Reshaping a nanobody against a DNA-binding phage protein

The surface covered by this nanobody is mostly helical and lies toward the amino terminus of its target, a DNA-binding phage protein from bacteria. It mixes charged, polar and hydrophobic side chains. All structures and binding outcomes here are computational estimates, and none has been measured.

Target sequence: MALTVDYRETIANRIQNDPAFARALLDEATSMLLNGETEAARLLMRDLTHGLMGFEGLSKATGTPSKSLHRMLSKAGNPGMDALGAIFRQLTRAVLDAPAAVAHVQPAEALSA

Starting nanobody: EVQLVESGGGVVQPGGSLRLSCAASGFTIEDYLNYWYRQAAGIERELIASILEDGRKIYVKSVKGRFTISRDNSENTMYLQMNSLRAEDTGLYYCATEALGPPGPGSPQHWGQGTLVTVSS

In silico complex, binder last:
């Protein structure tokens, strides 16, 4: 039901109106992924997608059907490495196009493990 | 009626620690998104940490690993534990909350008056 998505709409609005928040979410999703917290990472990536380009926009940018992207970024999702990379690339680009601080992904923090 | 009151600011040496408190009244803090912002003199207020509705904690890079946001629902109070403080952390620290639901004008609805943190030798 549409009335049950208010949390997601609030987070999406915050992402749209606060670039530092969007960058912090992207950084956290990256950290969670690299620390093995993959369900949490997928859910942050879902929030970022919803607030940034939307699932139709992500679908257009990656060439992946919107329904597949929804499933990939769900609690039970299991995107492959190529799909995950393509999604992160688009989220990173969208955050970098925000008017405030640059949301550079910091792989060195996590890759040194 | 609806109030957020920060406390715990003060003067501390570099490398020191402070714990800020943000007491909420007139509403239940756990039903809102919770934020800490800070403002250095002559600079725009910047986000530093938040608690999402599901309890996830988000930090900007400049404070991640040094600061911890937390919430005590029985005390209706949010906290910011600040460790390894640096001169660049000096500023006025505000807590803020944002109601869940259809988006409003894009900024948090409730703000405290701020508590001053000075990191100096």
């Amino acid at each position: 039901m549409a009335l049950t998505v208010d949390y997601r709409e609030t987070i999406a609005n915050r992402i749209q109106n606060d670039p530092a928040f969007a960058r912090a979410l992207l950084d956290e999703a990256t950290s969670m992924l690299l620390n093995g917290e993959t369900e949490a990472a997928r859910l942050l990536m879902r929030d970022l997608t919803h607030g940034l380009m939307g699932f139709e926009g992500l679908s257009k940018a990656t060439g992946t059907p919107s329904k597949s992207l929804h499933r990939m970024l769900s609690k039970a999702g299991n995107p492959g490495m190529d799909a995950l990379g393509a999604i992160f690339r688009q989220l990173t680009r969208a955050v970098l196009d925000a008017p405030a601080a640059v949301a550079h992904v910091q792989p060195a923090e996590a890759l040194s493990a | 009626e609806v109030q957020l009151v920060e406390s715990g600011g003060g003067v501390v040496q570099p490398g020191g620690s402070l714990r800020l408190s943000c007491a909420a009244s007139g509403f239940t803090i756990e039903d809102y998104l919770n934020y800490w912002y800070r403002q250095a003199a002559g600079i725009e207020r910047e986000l530093i940490a938040s608690i999402l509705e599901d309890g996830r904690k988000i930090y900007v890079k400049s404070v991640k690993g040094r600061f911890t946001i937390s919430r005590d629902n029985s005390e209706n109070t949010m906290y910011l534990q600040m460790n390894s403080l640096r001169a660049e952390d000096t500023g006025l620290y505000y807590c803020a909350t944002e109601a869940l639901g259809p988006p409003g004008p894009g900024s948090p609805q409730h703000w405290g008056q701020g508590t001053l943190v000075t990191v100096s030798s």

Residues are numbered sequentially along each chain rather than by an antibody scheme. Each design was built on, and compared with, the best so far, called the current lead. The starting nanobody had no reliably predicted position on the target.

The first design combined Arg56→Tyr in the binder's CDR2 loop with Gly101→Trp in CDR3, and it underperformed in silico. Both substitutions introduced aromatic bulk, but neither parent nor variant could be placed with confidence, so contacts offered no explanation. The starting sequence was retained.

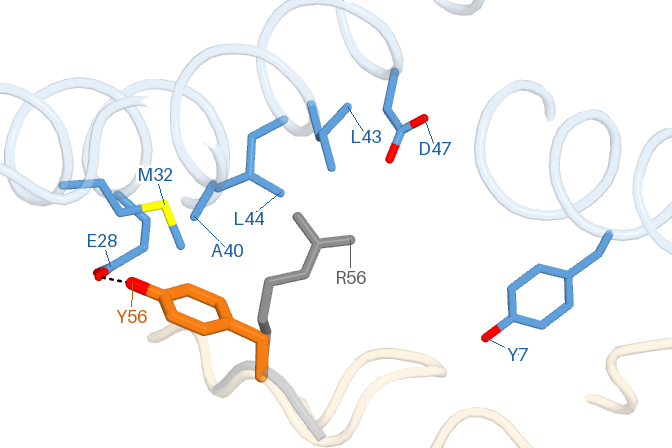
Arg56→Tyr, with the old side chain gray, the new one orange, and target residues including Glu28 and Met32 blue. In every panel, a dashed line is a polar contact in that particular model; the text goes by what most predictions agree on, which may be fewer bonds.

With Glu53→Asp in CDR2, predicted affinity increased. A credible binding pose emerged, in which the binder's Asp53 lay against target Tyr7. Aspartate keeps the negative charge on a side chain one carbon shorter, which may have fitted this spot better. This design became the current lead.

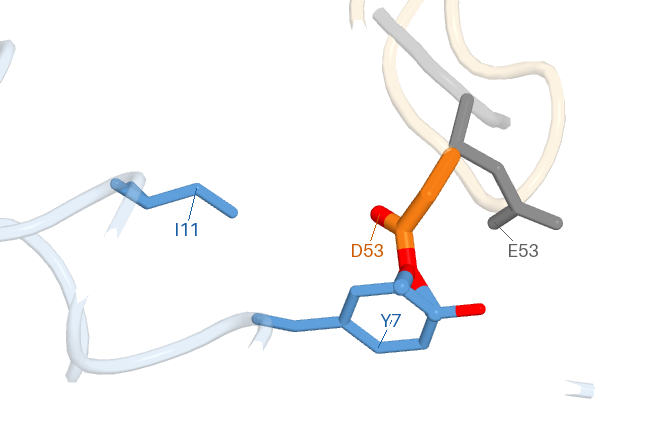
Glu53→Asp with target Tyr7 and Ile11.

Pro103→Gly and Pro108→Lys, both in CDR3, together had a strongly negative predicted effect. The prolines had rested against target Asn13 and Arg14, respectively, and without them the pose became uncertain. Proline restricts the backbone, so the pair may have loosened the loop as well as removing packing.

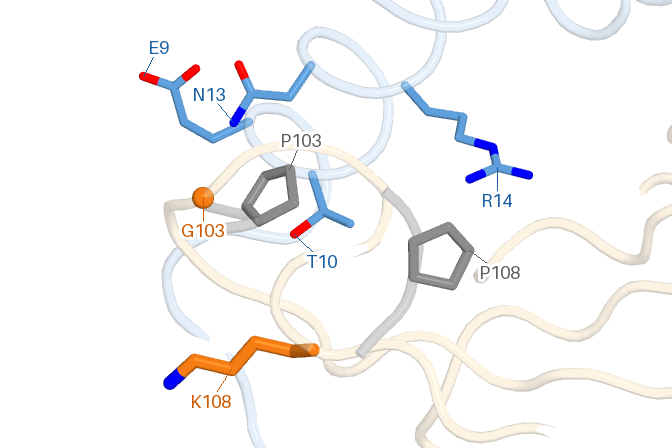
Pro103→Gly and Pro108→Lys with target Glu9, Thr10, Asn13 and Arg14.

Pairing Tyr59→Ile in CDR2 with Pro108→Met lowered predicted affinity. The tyrosine had only grazed target Ala24, while the proline had leaned on target Arg14. The variant had no dependable pose, and the loss could not be assigned to either substitution.

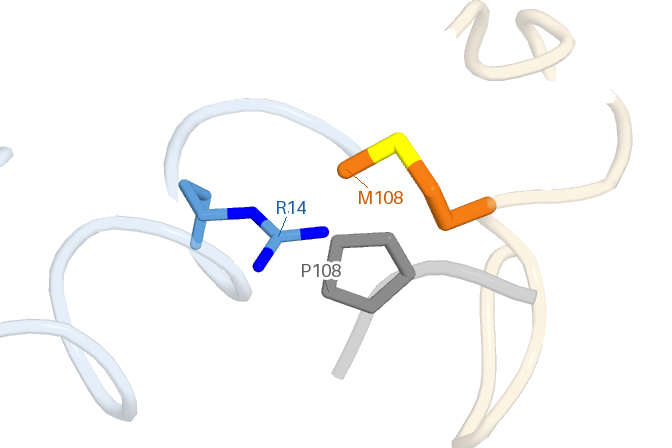
Pro108→Met with target Arg14.

Pro108→Lys was then made alone, and it underperformed the current lead in silico. The complex could no longer be modelled confidently. In this background, a positive charge in place of a proline touching target Arg14 may have been unwelcome.

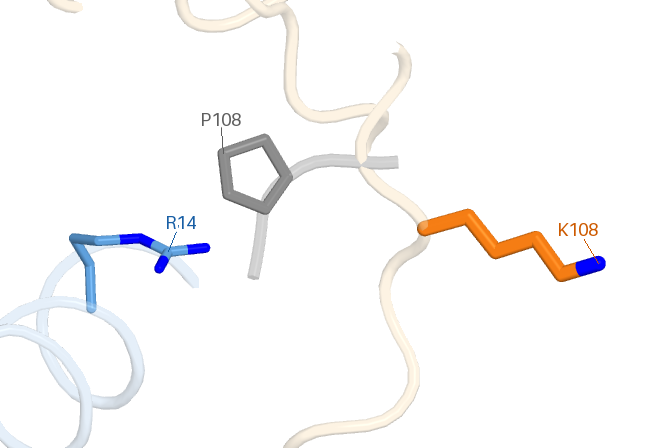
Pro108→Lys with target Arg14, the variant superimposed on the earlier pose.

The next design joined Tyr32→Arg in CDR1 to Pro108→Lys, and it outperformed the current lead in silico. The binder's Arg32 brushed target Tyr7, whereas the tyrosine had had no lasting partner. Its Lys108 made no consistent contact, and its Gly106 lost a backbone hydrogen bond to target Arg14, but its Leu33 gained packing against target Ile11.

Since the lysine alone had been unfavorable, the difference pointed to Arg32, perhaps through a rearrangement that kept the lysine clear of the target. Arg32 was never tested without it, and both were carried forward.

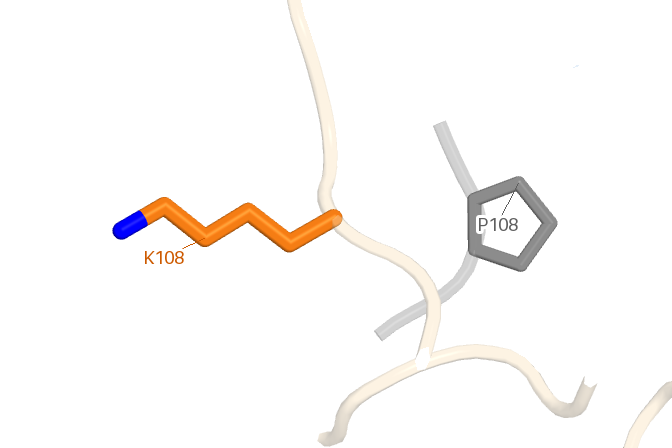
Pro108→Lys, with the previous binder superimposed on the new pose.

Pro103→Ser left predicted affinity essentially unchanged. The proline's contacts with target Glu9 and Asn13 disappeared, but the binder shifted and its Pro105 settled against target Thr10, possibly compensating. The serine was not kept.

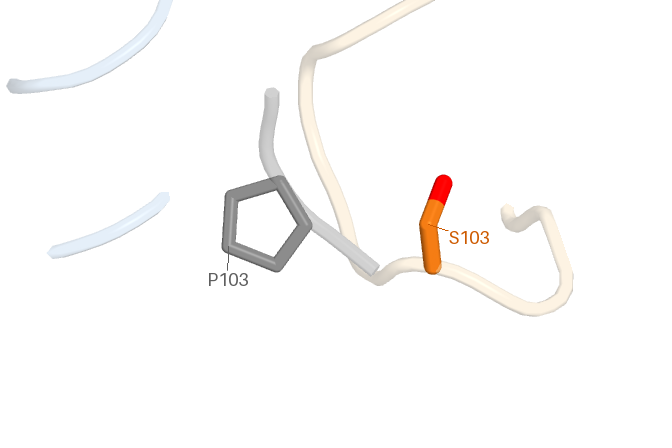
Pro103→Ser, with the previous binder overlaid on the new pose.

After Glu98→Tyr in CDR3, predicted affinity decreased sharply. The glutamate had packed against target Thr10 and formed a salt bridge with target Arg14, and the variant had no reliable pose. A neutral aromatic ring cannot supply that charge pairing, which suggested that the bridge was an anchor.

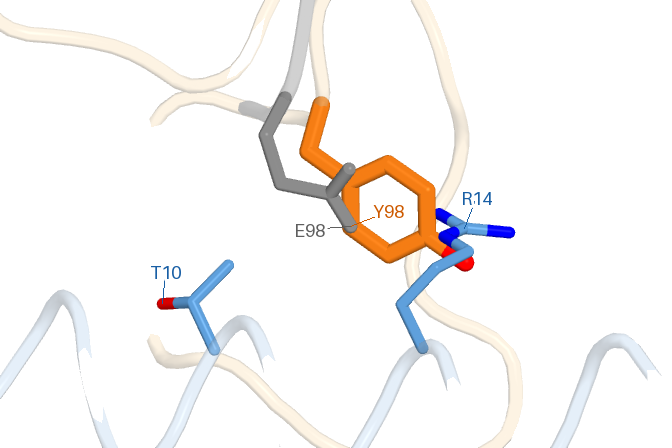
Glu98→Tyr with target Thr10 and Arg14, the variant overlaid on the earlier pose.

A design carrying Ser50→His in CDR2 and Gln109→Arg in CDR3 underperformed by a wide margin in silico. The serine had lightly touched target Phe21 and the glutamine had lain against target Arg14, but now the binder's placement was uncertain. Histidine may have crowded the ring, or the two arginines may have repelled each other. Neither substitution was tested separately.

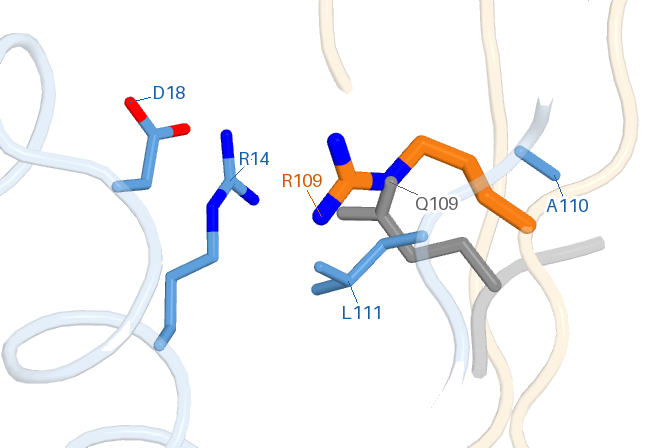
Gln109→Arg with target residues including Arg14 and Asp18.

For Asp31→Arg in CDR1, the predicted effect was negative. The aspartate side chain had had no regular partner, and the arginine only skimmed target Leu3. The binder's Tyr37 gained a hydrogen bond to target Arg14, showing that an added contact need not mean a better prediction.

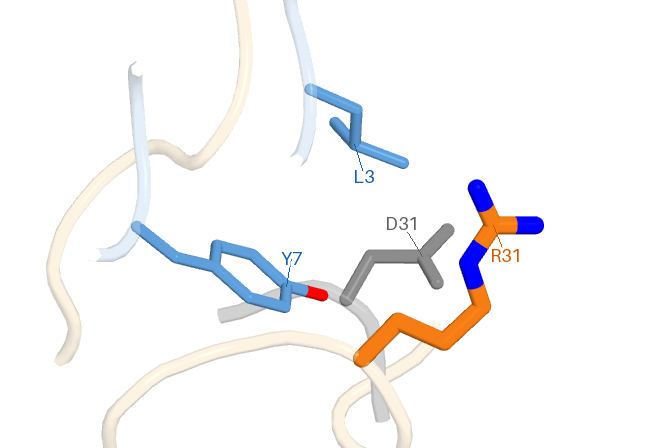
Asp31→Arg with target Leu3 and Tyr7.

Asp31→Tyr, at the same position, reduced predicted affinity. The ring found no stable contact. Elsewhere, binder Tyr37 hydrogen-bonded to target Arg14 and binder Pro102 met target Asp6, gains that did not explain the decline.

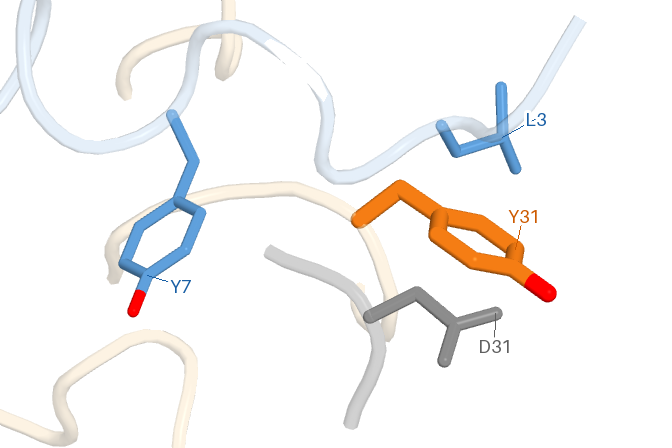
Asp31→Tyr with target Leu3 and Tyr7.

The predicted effect of Pro105→Ser in CDR3 was neutral. Neither residue engaged the target consistently, as might be expected of a tolerant position, and the current lead stayed in place.

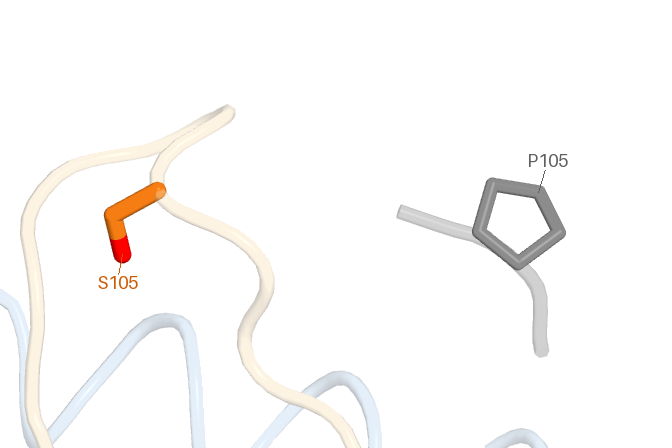
Pro105→Ser, with the previous binder superimposed on the new pose.

Asp31→Phe underperformed in silico. The phenylalanine made no persistent contact, although the bond between binder Tyr37 and target Arg14 appeared again. All three replacements at this position were larger and removed a negative charge, so aspartate's size or charge may have helped CDR1 hold its shape.

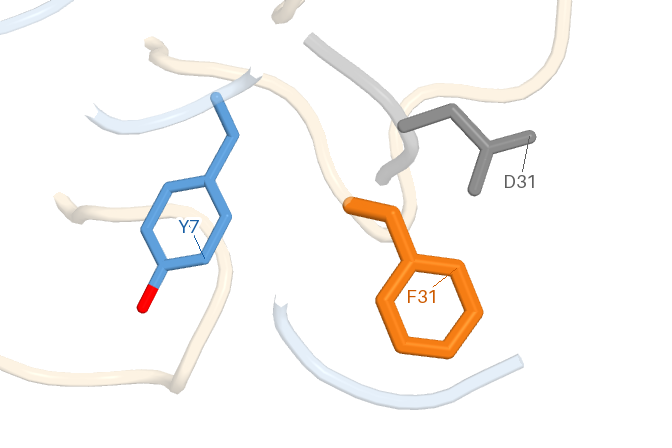
Asp31→Phe with target Tyr7.

When Pro103→Lys and Ser107→Asp were combined in CDR3, predicted affinity fell. The binder moved, and the proline's packing against target Glu9 and Asn13 gave way to a glancing lysine contact with target Thr10. The serine's hydrogen bond to target Arg14 was also lost. Aspartate might seem a natural partner for that arginine, but it formed no lasting contact. Either substitution could have been responsible.

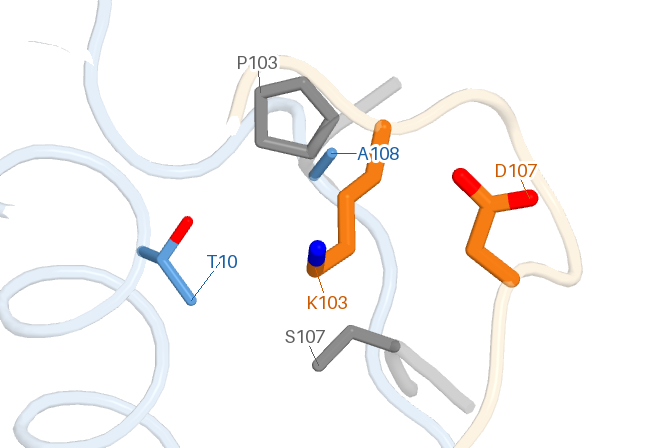
Pro103→Lys and Ser107→Asp with target Thr10 and Ala108, the previous binder overlaid on the new pose.

Gln109→Leu had a positive predicted effect and was carried forward. Both side chains lay against target Arg14, so the partner stayed the same while the chemistry changed. Arginine has a hydrocarbon stem beneath its charged tip, and leucine may have suited that surface better than a polar amide did.

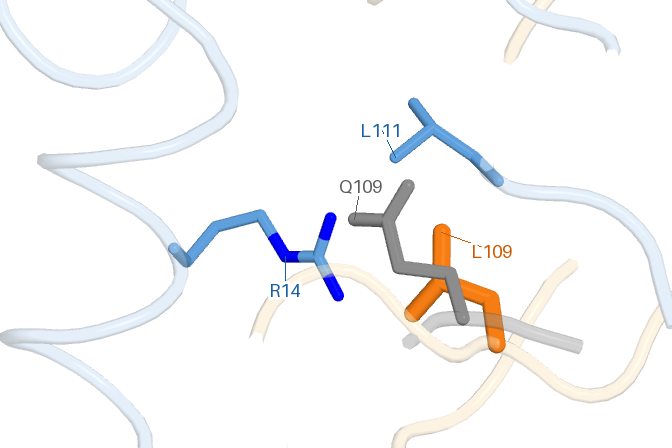
Gln109→Leu with target Arg14 and Leu111.

With Arg32→Trp, the design underperformed the current lead in silico. The arginine's light touch on target Tyr7 vanished, as did the hydrogen bond from the binder's Asp31 backbone to that tyrosine, and the tryptophan found no steady partner. In the altered pose, binder Leu100 met target Tyr7 and the backbone of binder Gly101 bonded to target Thr10, apparently without making up the loss.

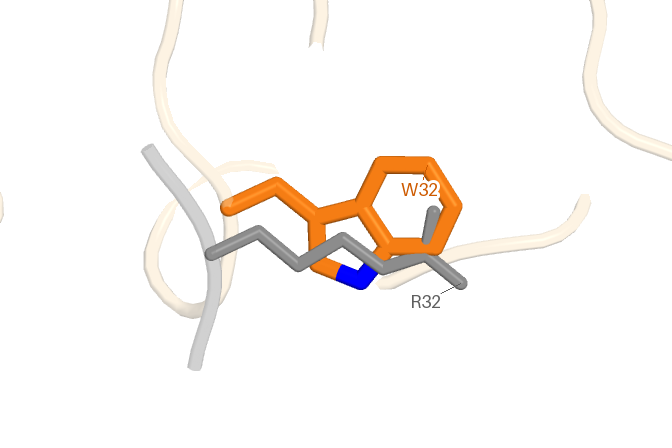
Arg32→Trp in the binder.

Arg56→Lys made no appreciable difference to predicted affinity. The lysine preserved the arginine's contact with target Met32 and added packing and a salt bridge with target Glu28. The pose also shifted, giving the binder's Ser107 backbone a hydrogen bond to target Arg14. Either long, positive side chain seemed to serve, and arginine was retained.

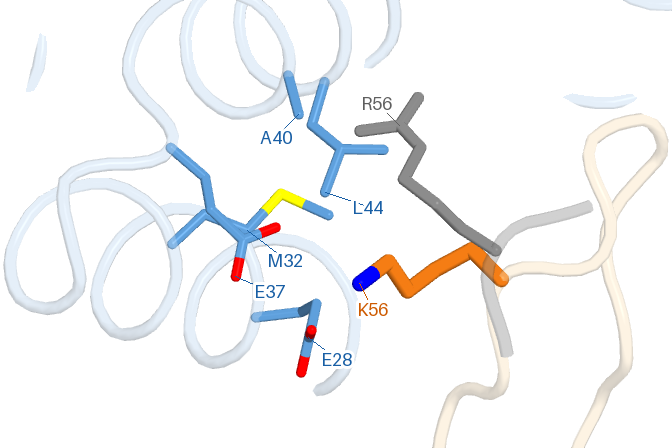
Arg56→Lys with target residues including Glu28, Met32 and Glu37.

Lys57→Ala in CDR2 raised predicted affinity and was kept. Both lysine and alanine made only marginal contact with target Glu28, but the binder repositioned. Its Arg56 now packed against Glu28 and formed a salt bridge with it, while its Glu30 backbone hydrogen-bonded to target Tyr7. Trimming one side chain may have let its neighbor reach a better position.

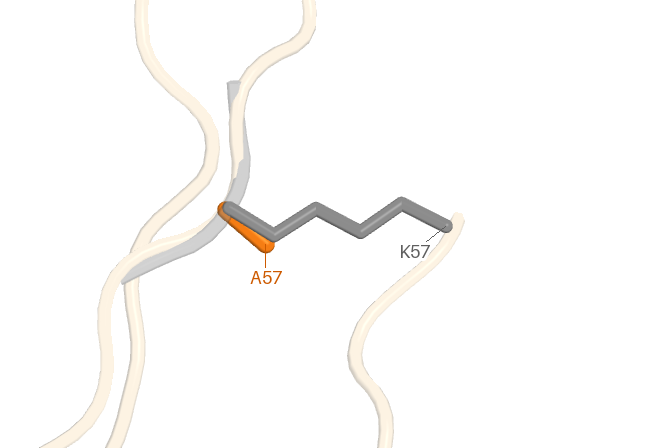
Lys57→Ala in the binder.

Tyr35→Lys in CDR1 caused a large decrease in predicted affinity. The tyrosine had packed against target Arg14 and Phe21, and no trustworthy pose remained without it. Lysine probably lacked the broad surface needed to span both, and it would also have brought a positive charge near the arginine.

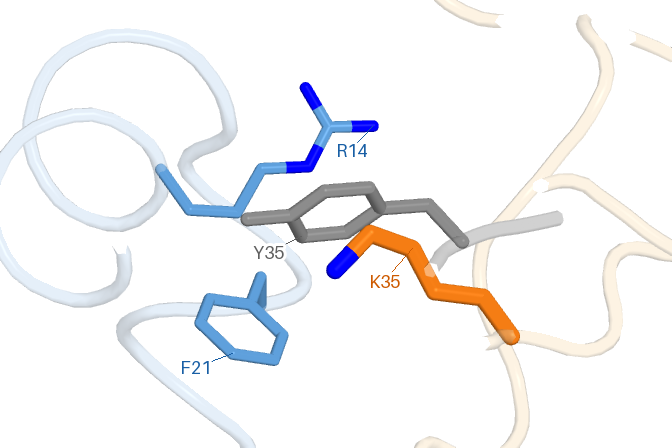
Tyr35→Lys with target Arg14 and Phe21.

The best design overall carried Tyr32→Arg, Glu53→Asp, Lys57→Ala, Pro108→Lys and Gln109→Leu. It far outperformed the starting nanobody in silico, although its interface was predicted with only moderate confidence.

Final nanobody: EVQLVESGGGVVQPGGSLRLSCAASGFTIEDRLNYWYRQAAGIERELIASILDDGRAIYVKSVKGRFTISRDNSENTMYLQMNSLRAEDTGLYYCATEALGPPGPGSKLHWGQGTLVTVSS

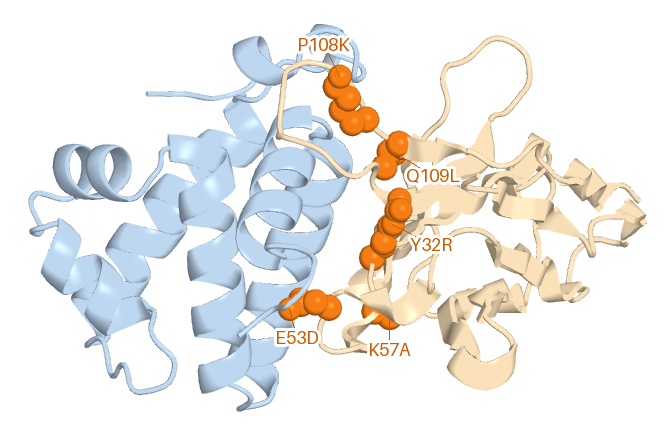
The final complex, with the target pale blue, the binder pale orange and the substituted side chains as orange spheres.

On this target, the predictions favored a binder that surrounded target Arg14 with an acid at position 98, an aromatic ring at 35 and a nonpolar side chain at 109. Nearby, the hydrophobic target patch of Ala20, Phe21, Ala24 and Leu25 was covered by the binder's Leu47, Ser50, Leu52 and Ile58, although none of these was varied alone. In CDR3, binder Pro103 rested on target Glu9 and Asn13, but serine was tolerated in its place.

Around this core, the model favored complementary charges. A short acid at binder position 53 lay against target Tyr7 and paired with target Arg8. A long, basic side chain at 56 reached target Glu28 and Glu37, and the binder's framework Lys64 also paired with Glu28. A small residue was preferred at 57. CDR1 held target Tyr7 through backbone hydrogen bonds and did best with aspartate at 31 and arginine at 32.

The predictions argued against large side chains at binder position 31, tryptophan at 32 and, most clearly, giving up the acid at 98 or the ring at 35.